# Editing a minibinder against glutaredoxin

The target was a glutaredoxin from Gammaproteobacteria.

Target sequence: MKTLIRAFFRLVRLLLAPFMLLWAAWPVRREASRSPEAEQRLQAALEGMSLYHFPTCPFCIRTRRALRRMGIDLPLRDALHDPQAREELEQGGGRIQVPCLRIPDANGKDRWLYESDDIIAYLSRLAREAEQPETRKAA

Starting binder: DSEDKEMAKLVVKFEKKMTKKFVRKLLKKDPKKRKKVLKKVDEFFEKNPEAQFNVEELVLENV

Predicted complex (target, then binder):
């Protein structure tokens, strides 16, 4: 019985994979360009961040496409195929759930932000704050 | 992004439908367990709208 259950879910993932990969690769239009000064502030604010994901998870695809739309380029950690990334996510964030944004903290304990809506909102806020020099300066 | 969010919801809705269809076939001869597992699947997707990977483990644990 357990073999049948595993085979079914493997088959479903296999059938969805071509669509998921096509969707992930489909071009997105970048919504805004930023001044060079705002770009520098944003890049400094993003330093050390990484996105933990499964390549074919639908909300991970949504999140990666949202980042491309915002013109944000973050290192990606594949928590499905890379055992080290999966262990980092479980030990740091407390659970294997994706997408998850790893945010470095100067005090040594990184913040692990789950949920695609919250990740997108957080990064969108950083981009808006980067356009307002008196409210945020990168280290 | 609105379109991508709706697409992601559609994929999860499809996975939920396929999971429930499979559970109904798998537990065809046990209506009490079938009803219990289907309820757990509904609760899983309600609590975890983005948690696609873990529903396999839920089914494995409850059959």
């Amino acid at each position: 019985m357990k073999t049948l259950i595993r085979a079914f879910f493997r088959l479903v993932r296999l059938l969805l994979a071509p669509f998921m990969l096509l969707w992930a690769a489909w071009p997105v239009r970048r919504e805004a360009s930023r001044s060079p000064e705002a770009e520098q502030r944003l890049q400094a604010a993003l330093e050390g961040m990484s996105l933990y994901h499964f390549p074919t998870c639908p909300f991970c695809i949504r999140t990666r496409r949202a980042l491309r739309r915002m013109g944000i380029d973050l290192p990606l950690r594949d928590a499905l195929h890379d055992p080290q990334a999966r262990e980092e996510l479980e030990q740091g964030g407390g659970r294997i759930q994706v997408p998850c944004l790893r945010i470095p903290d100067a005090n040594g304990k990184d913040r692990w932000l789950y949920e695609s809506d919250d990740i997108i909102a957080y990064l969108s806020r950083l981009a808006r704050e980067a356009e307002q020099p008196e409210t945020r300066k990168a280290a | 992004d609105s379109e991508d969010k709706e697409m992601a919801k559609l994929v999860v809705k499809f996975e939920k439908k396929m999971t429930k269809k499979f559970v109904r076939k798998l537990l065809k001869k046990d209506p009490k367990k079938r009803k219990k597992v289907l309820k757990k699947v509904d609760e899983f997707f309600e609590k975890n709208p983005e948690a696609q990977f873990n529903v396999e483990e839920l089914v494995l644990e409850n059959v």

All structures and effects were computed by prediction, not measured.

## Trial 1: Met7 to Tyr, Glu50 to Leu, Glu56 to Pro

Relative to the starting binder, the first working design, these edits made the predicted interaction far weaker. Leu50 lost the glutamate's hydrogen bonds to target Ser116, Pro56 lost the salt bridge to target Arg13, and Tyr7 no longer reached target Phe19. The binder shifted, perhaps partly because proline strained its third helix.

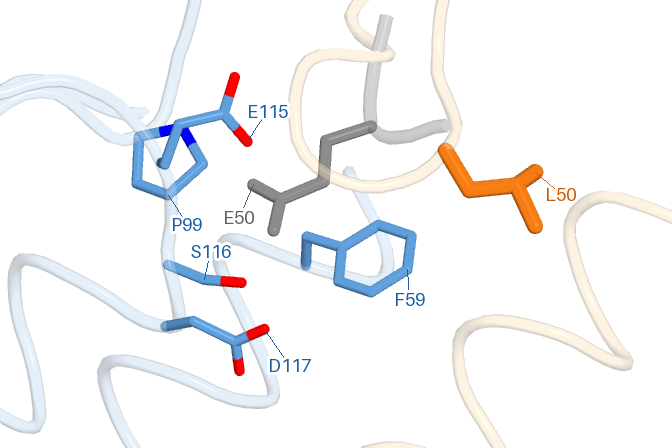
Glu50 to Leu (old side chain gray, new orange) is shown with target Phe59, Glu115 and Ser116 (blue). Only one of the repeated predictions is pictured each time, with dashes for its possible hydrogen bonds; a bond that most other predictions lack is treated as absent in the text.

## Trial 2: Lys9 to Ser, Leu26 to Val, Phe53 to Asn, Leu60 to Ala

With these edits, the binder was predicted to bind about as before, and they were not kept. Asn53 still lay against target Phe54, while the smaller Val26 and Ala60 gave up some packing on the target's first helix. That packing seemed partly dispensable.

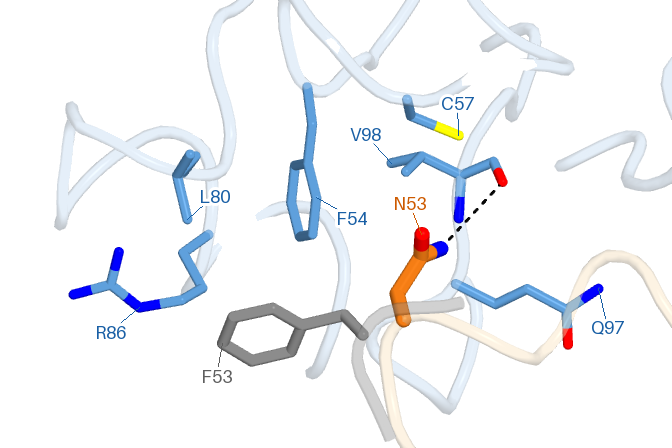
Phe53 to Asn is shown with target Phe54 and Leu80.

## Trial 3: Thr19 to Ile, Phe22 to Leu, Phe53 to Glu, Val55 to Pro

This set appeared to impair modelled binding. Leu22 lost target Leu4 and Phe8 while gaining Phe9, and Glu53 left target Phe54 for Ile96. Ile19 kept its contact with target Phe9, but Pro55, a poor helix former, did not.

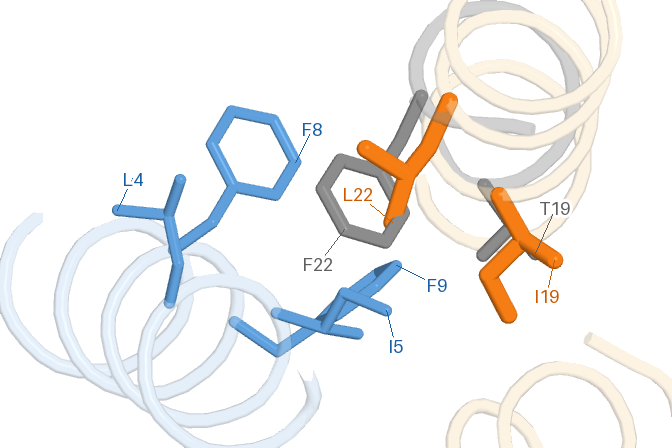
Phe22 to Leu and Thr19 to Ile appear with target Ile5, Phe8 and Phe9.

## Trial 4: Asp4 to Asn, Ala8 to Gly, Leu26 to Trp, Gln52 to Ala

With these edits included, the binder was expected to underperform the working design. In its first helix, neutral Asn4 still formed hydrogen bonds but lost the salt bridges to target Arg65 and Arg69. Gly8 lacked the methyl that had rested on target Pro58 and Phe59. Either loss could have contributed.

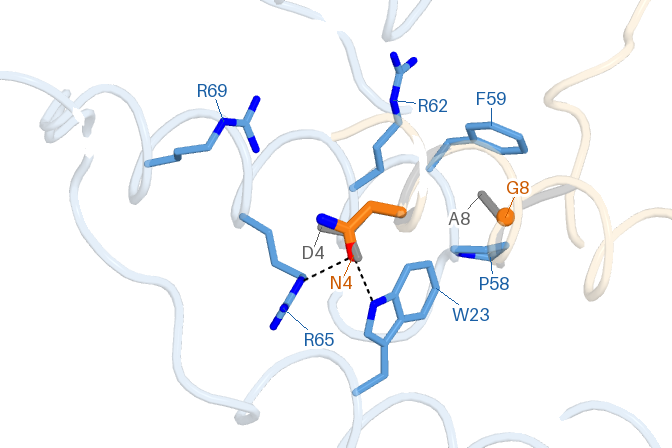
Asp4 to Asn and Ala8 to Gly appear with target Pro58, Phe59, Arg65 and Arg69.

## Trial 5: Met7 to Thr, Met18 to Leu, Gln52 to Asp, Glu56 to Asp

These substitutions reduced predicted affinity. Leu18 gained packing against target Phe8 and Val12, but the binder shifted, Asp52 moved from target Pro58 to Cys57, and the shorter Asp56 lost target Phe9 and Arg13.

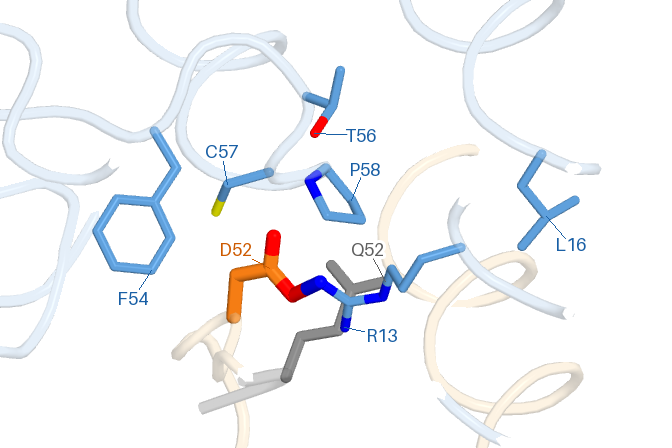
Gln52 to Asp is shown with target Cys57 and Pro58.

## Trial 6: Phe22 to His, Leu26 to Phe, Gln52 to Arg, Glu56 to Asp

These changes hurt predicted binding. The more polar His22 lost target Leu4 and Ile5, Phe26 lost target Met1, and Arg52 found no lasting partner. Asp56 kept its bridge to target Arg13 this time, so reduced hydrophobic packing was a likelier cause.

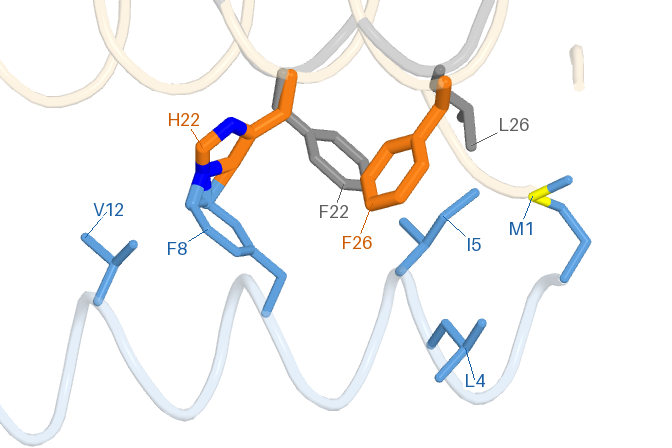
Leu26 to Phe and Phe22 to His appear with target Met1, Leu4, Ile5 and Phe8.

## Trial 7: Lys9 to Leu, Thr19 to Ile, Asn54 to Gln, Leu60 to Ile

Relative to the working design, these edits made the predicted interaction stronger. Leu9 settled against target Phe59, a ring the lysine had only grazed, and the longer Gln54 hydrogen-bonded to the backbone of target Ile96. Ile19 and Ile60 kept their predecessors' contacts, while binder Glu56 and Glu57 gained bridges to target Arg6. No single edit could be credited, and all were carried forward.

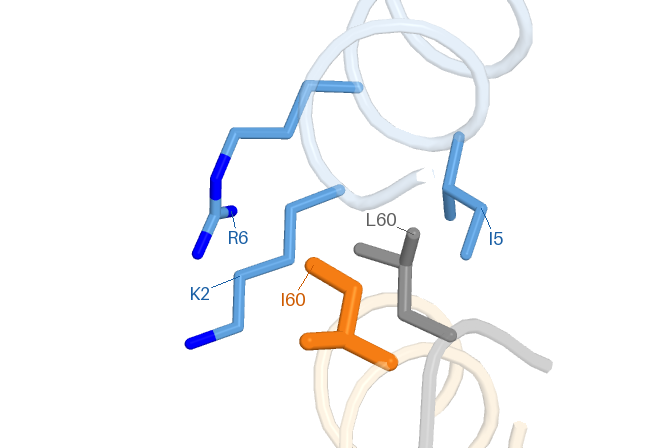
Leu60 to Ile is shown with target Lys2, Ile5 and Arg6.

## Trial 8: Ile19 to Leu, Pro49 to Glu, Glu56 to Gly

So edited, the binder was predicted to bind less readily. Gly56 removed the bridges to target Arg6 and Arg13, and Glu49 lost most of the proline's contact with target Phe59. These losses may have outweighed Leu19's added contact with target Phe8.

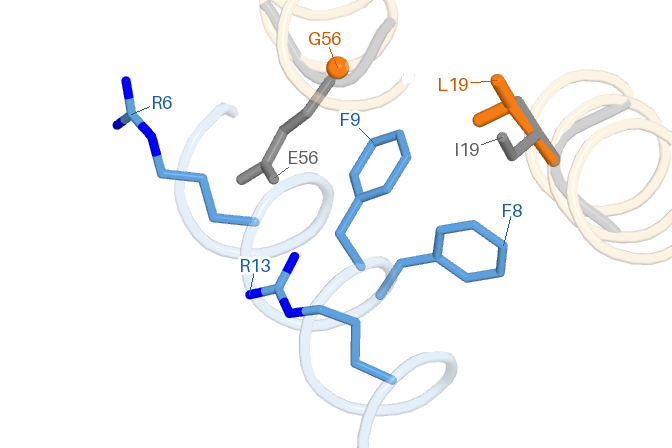
Glu56 to Gly and Ile19 to Leu appear with target Arg6, Phe8, Phe9 and Arg13.

## Trial 9: Asn48 to Thr, Val59 to Leu, Val63 to Tyr

This combination appeared to impair computed binding. In the binder's loop, Thr48 hydrogen-bonded to target Glu115 instead of Gln97, and neighboring Glu50 lost packing on target Ser116. The larger Leu59 added target Phe9, whereas Tyr63 gained no partner for its extra bulk.

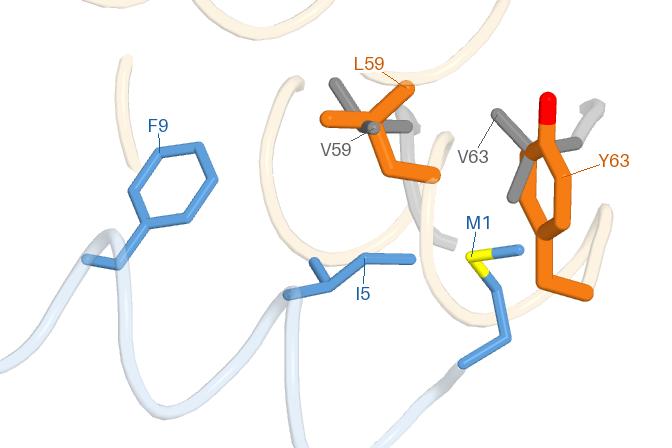
Val63 to Tyr and Val59 to Leu appear with target Met1, Ile5 and Phe9, the old binder overlaid on the new pose.

## Trial 10: Lys5 to Gln, Ile19 to Ser, Asn48 to Tyr, Glu50 to Ile

Carrying these edits, the binder was expected to fall far short of the working design. Gln5 lost the bridge to target Asp117, while Tyr48 and Ile50 lost the hydrogen bonds to target Gln97 and Ser116. The pose moved, suggesting that these polar contacts had helped position the binder.

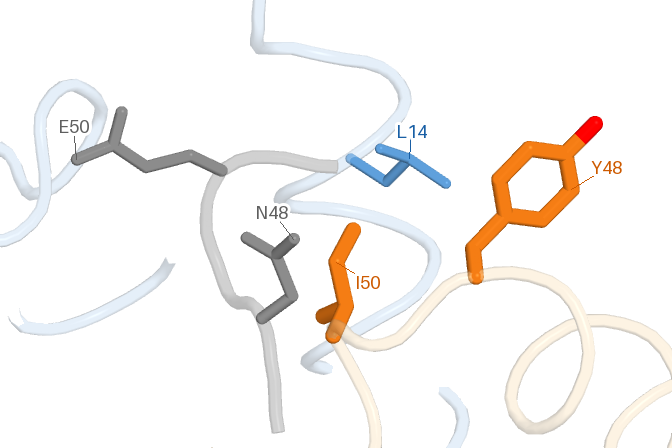
Glu50 to Ile and Asn48 to Tyr appear with target Leu14, the old binder overlaid on the new pose.

## Trial 11: Val12 to Ser, Phe44 to Met, Asn48 to Ser

These substitutions enhanced predicted affinity and entered the working design. Ser48 hydrogen-bonded to both target Gln97 and Glu115, where asparagine had reached only Gln97, plausibly securing the loop. Ser12 stayed against target Phe59. Binder position 44 made no lasting target contact before or after, though an indirect effect remained possible.

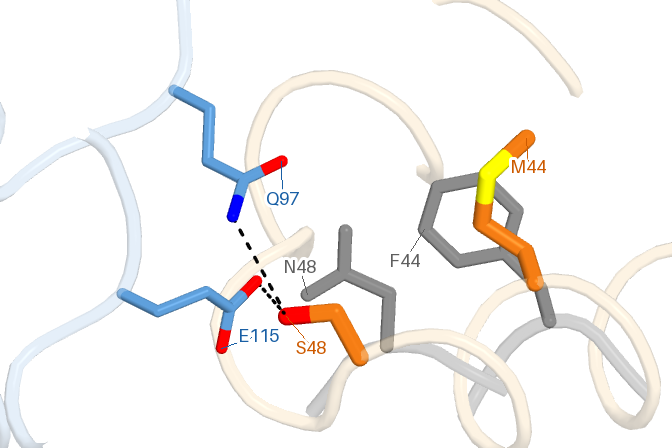
Asn48 to Ser and Phe44 to Met appear with target Gln97 and Glu115.

## Trial 12: Ala8 to Ser, Pro49 to Asp, Glu56 to Asp

These changes were roughly neutral for predicted binding and were not kept. The small Ser8 still fitted against target Pro58 and Phe59, and also touched Arg62. Asp49 largely left target Phe59, while Asp56 bridged to target Arg13 but no longer Arg6. Those losses were apparently tolerated or offset.

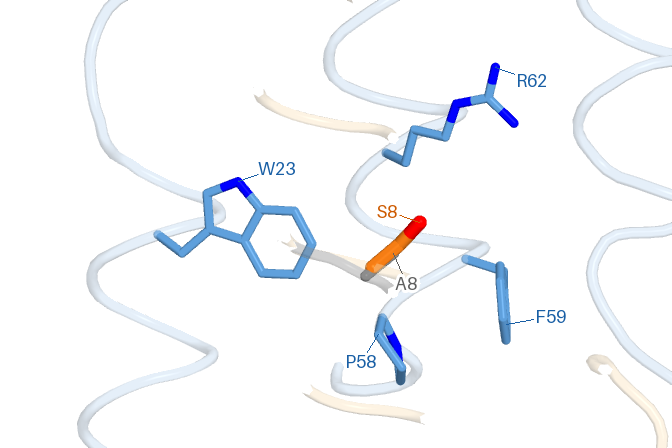
Ala8 to Ser is shown with target Pro58, Phe59 and Arg62.

## Trial 13: Asp4 to Lys, Lys5 to Tyr, Glu50 to His

Compared with the working design, these edits made the modelled interaction much weaker. Lys4 lost the bridges to target Arg65 and Arg69 and put a positive charge near the latter, probably causing repulsion. Tyr5 swapped the bridge to target Asp117 for a hydrogen bond, and His50 lost the bond to target Ser116's backbone.

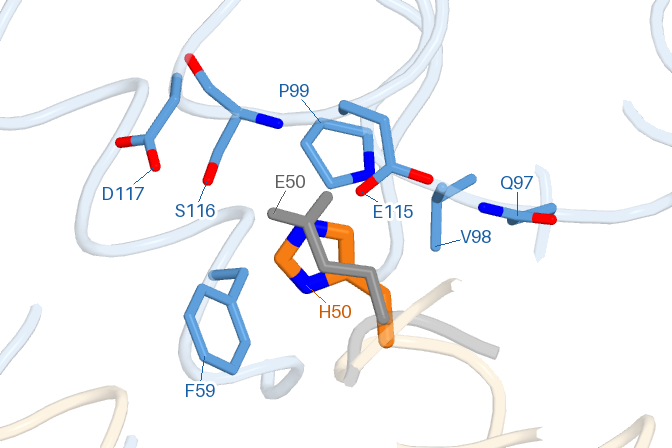
Glu50 to His is shown with target Phe59, Glu115 and Ser116.

## Trial 14: Asp1 to Glu, Ala8 to Phe, Ile19 to Val, Glu50 to Asp

With this set, the binder was predicted to bind far less readily. Asp50 kept its hydrogen bonds to target Ser116, and Glu1 switched from target Arg62 to Arg69. Binder Phe8 now touched target Arg62, while binder Asp4 and Lys5 stopped packing there and Lys5 lost its bridge to target Asp117. Crowding by the new ring was one possible explanation.

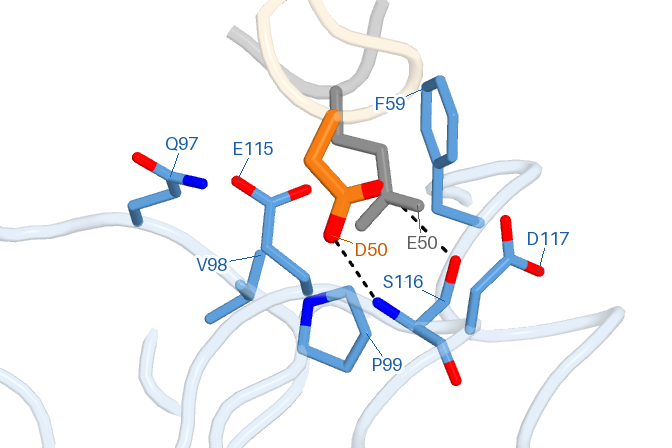
Glu50 to Asp is shown with target Phe59, Glu115 and Ser116.

## Trial 15: Ala8 to Trp, Phe53 to Trp, Glu56 to Phe

These edits appeared to impair predicted binding severely. The binder could not be placed reliably, so no new contacts could explain the result. Trp8 may have been too large for alanine's place against target Pro58 and Phe59, and Phe56 had no charge to offer target Arg6 and Arg13.

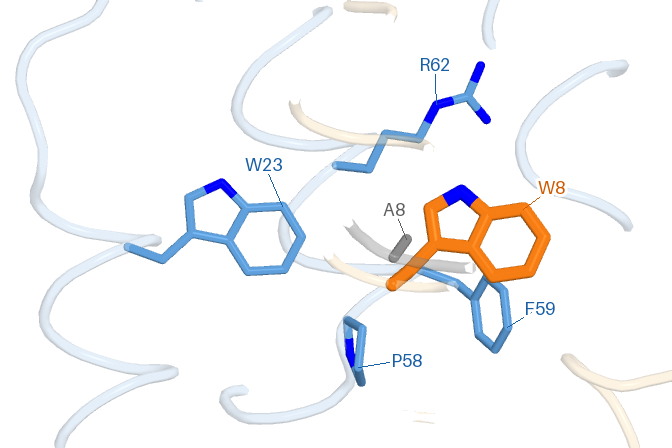
Ala8 to Trp is shown with target Trp23, Pro58, Phe59 and Arg62.

## Trial 16: Ser48 to Pro, Phe53 to Leu, Ile60 to Val

With these edits in place, the binder was expected to trail the working design by a wide margin. Pro48 lost the hydrogen bonds to target Gln97 and Glu115, and binder Glu50 lost its bond to target Ser116's backbone, suggesting a disturbed loop. Leu53 traded target Ile96 for Leu80, while Val60 kept the same partners.

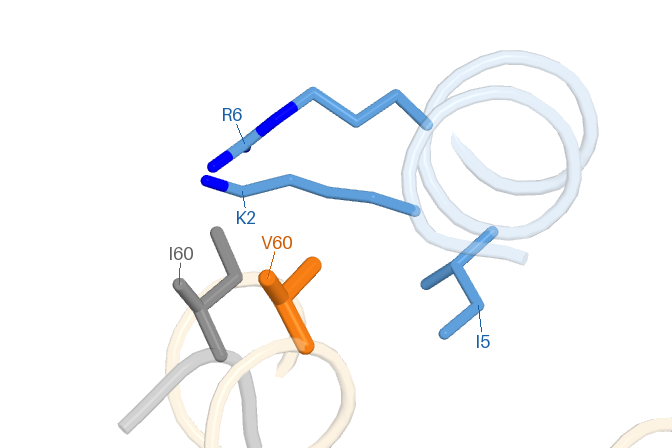
Ile60 to Val is shown with target Lys2, Ile5 and Arg6.

## Trial 17: Asp1 to Tyr, Val11 to Glu, Glu57 to Ser

These substitutions sharply reduced predicted affinity. Glu11 placed a charge against nonpolar target Met20 and Pro58, where shedding water was probably costly. Tyr1 and Ser57 also gave up bridges to target Arg62 and Arg6, respectively.

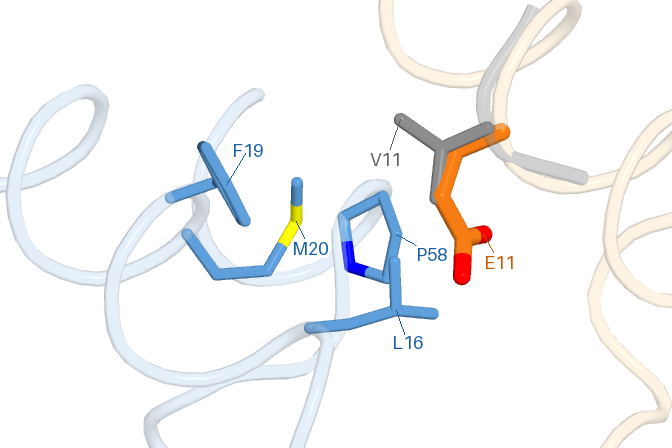
Val11 to Glu is shown with target Leu16, Met20 and Pro58.

## Trial 18: Glu15 to Ile, Phe22 to Tyr, Val63 to Ala

These changes helped predicted binding and were kept. Ile15 gave target Leu16 a hydrophobic neighbor, probably a better match than glutamate. Tyr22 retained target Ile5 and Phe8 but lost Leu4, and Ala63 largely withdrew from the target. Elsewhere, binder Val59 and Ile60 gained target Phe9, and binder Glu61 bridged to target Lys2, so the benefit may have been shared.

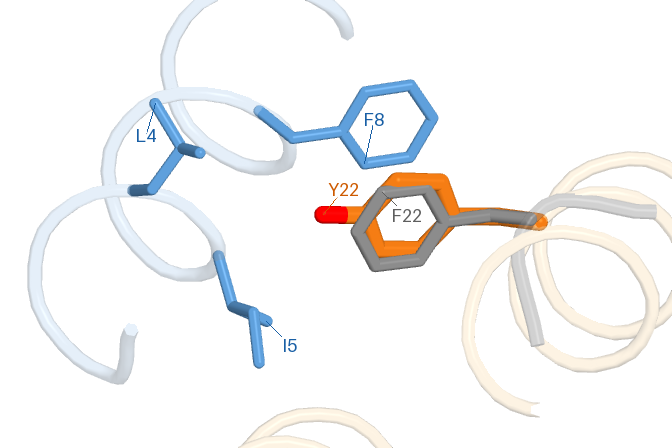
Phe22 to Tyr is shown with target Leu4, Ile5 and Phe8.

## The final design and the target's preferences

Trial 18 gave the best design overall. It combined the edits of trials 7, 11 and 18 and was predicted to bind far better than the start, with a confidently modelled interface.

Final binder: DSEDKEMALLVSKFIKKMIKKYVRKLLKKDPKKRKKVLKKVDEMFEKSPEAQFQVEELVIENA

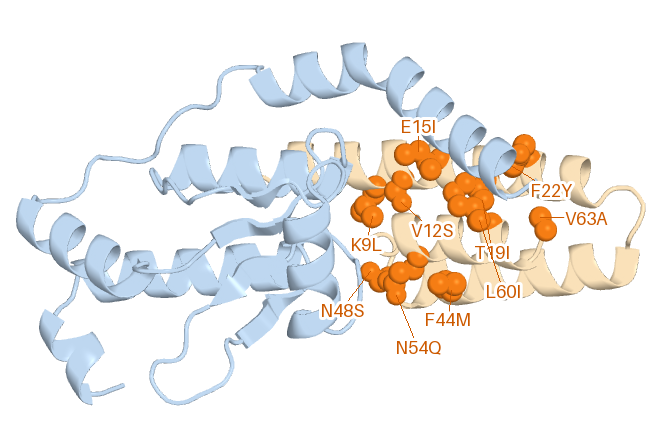
The final complex shows the target in pale blue, the binder in pale orange and the changed side chains as orange spheres.

Because edits came in groups, preferences at single positions remain inferences. The predictions favored hydrophobic binder residues along the target's nonpolar surface: Leu9 on target Phe59, Val11 on Met20 and Pro58, Ile15 on Leu16, and Ile19, Val59 and Ile60 on Phe9. They also favored Phe or Tyr at binder position 22, against target Ile5 and Phe8, and a small Ala or Ser at binder position 8.

Around that packing, they favored complementary charges: binder Asp1 and Asp4 facing target Arg62, Arg65 and Arg69, binder Lys5 facing target Asp117, and an acid at binder position 56 facing target Arg13. In the binder's loop, they favored Ser48 hydrogen-bonding to target Gln97 and Glu115, and Glu50 to target Ser116, with binder Gln54 adding a polar contact nearby.

The binder changes to avoid, judging by the predictions, were large aromatics at 8, a charge at 11, removal of the acid at 4 or 56, replacement of Glu50, and proline at 48, 55 or 56.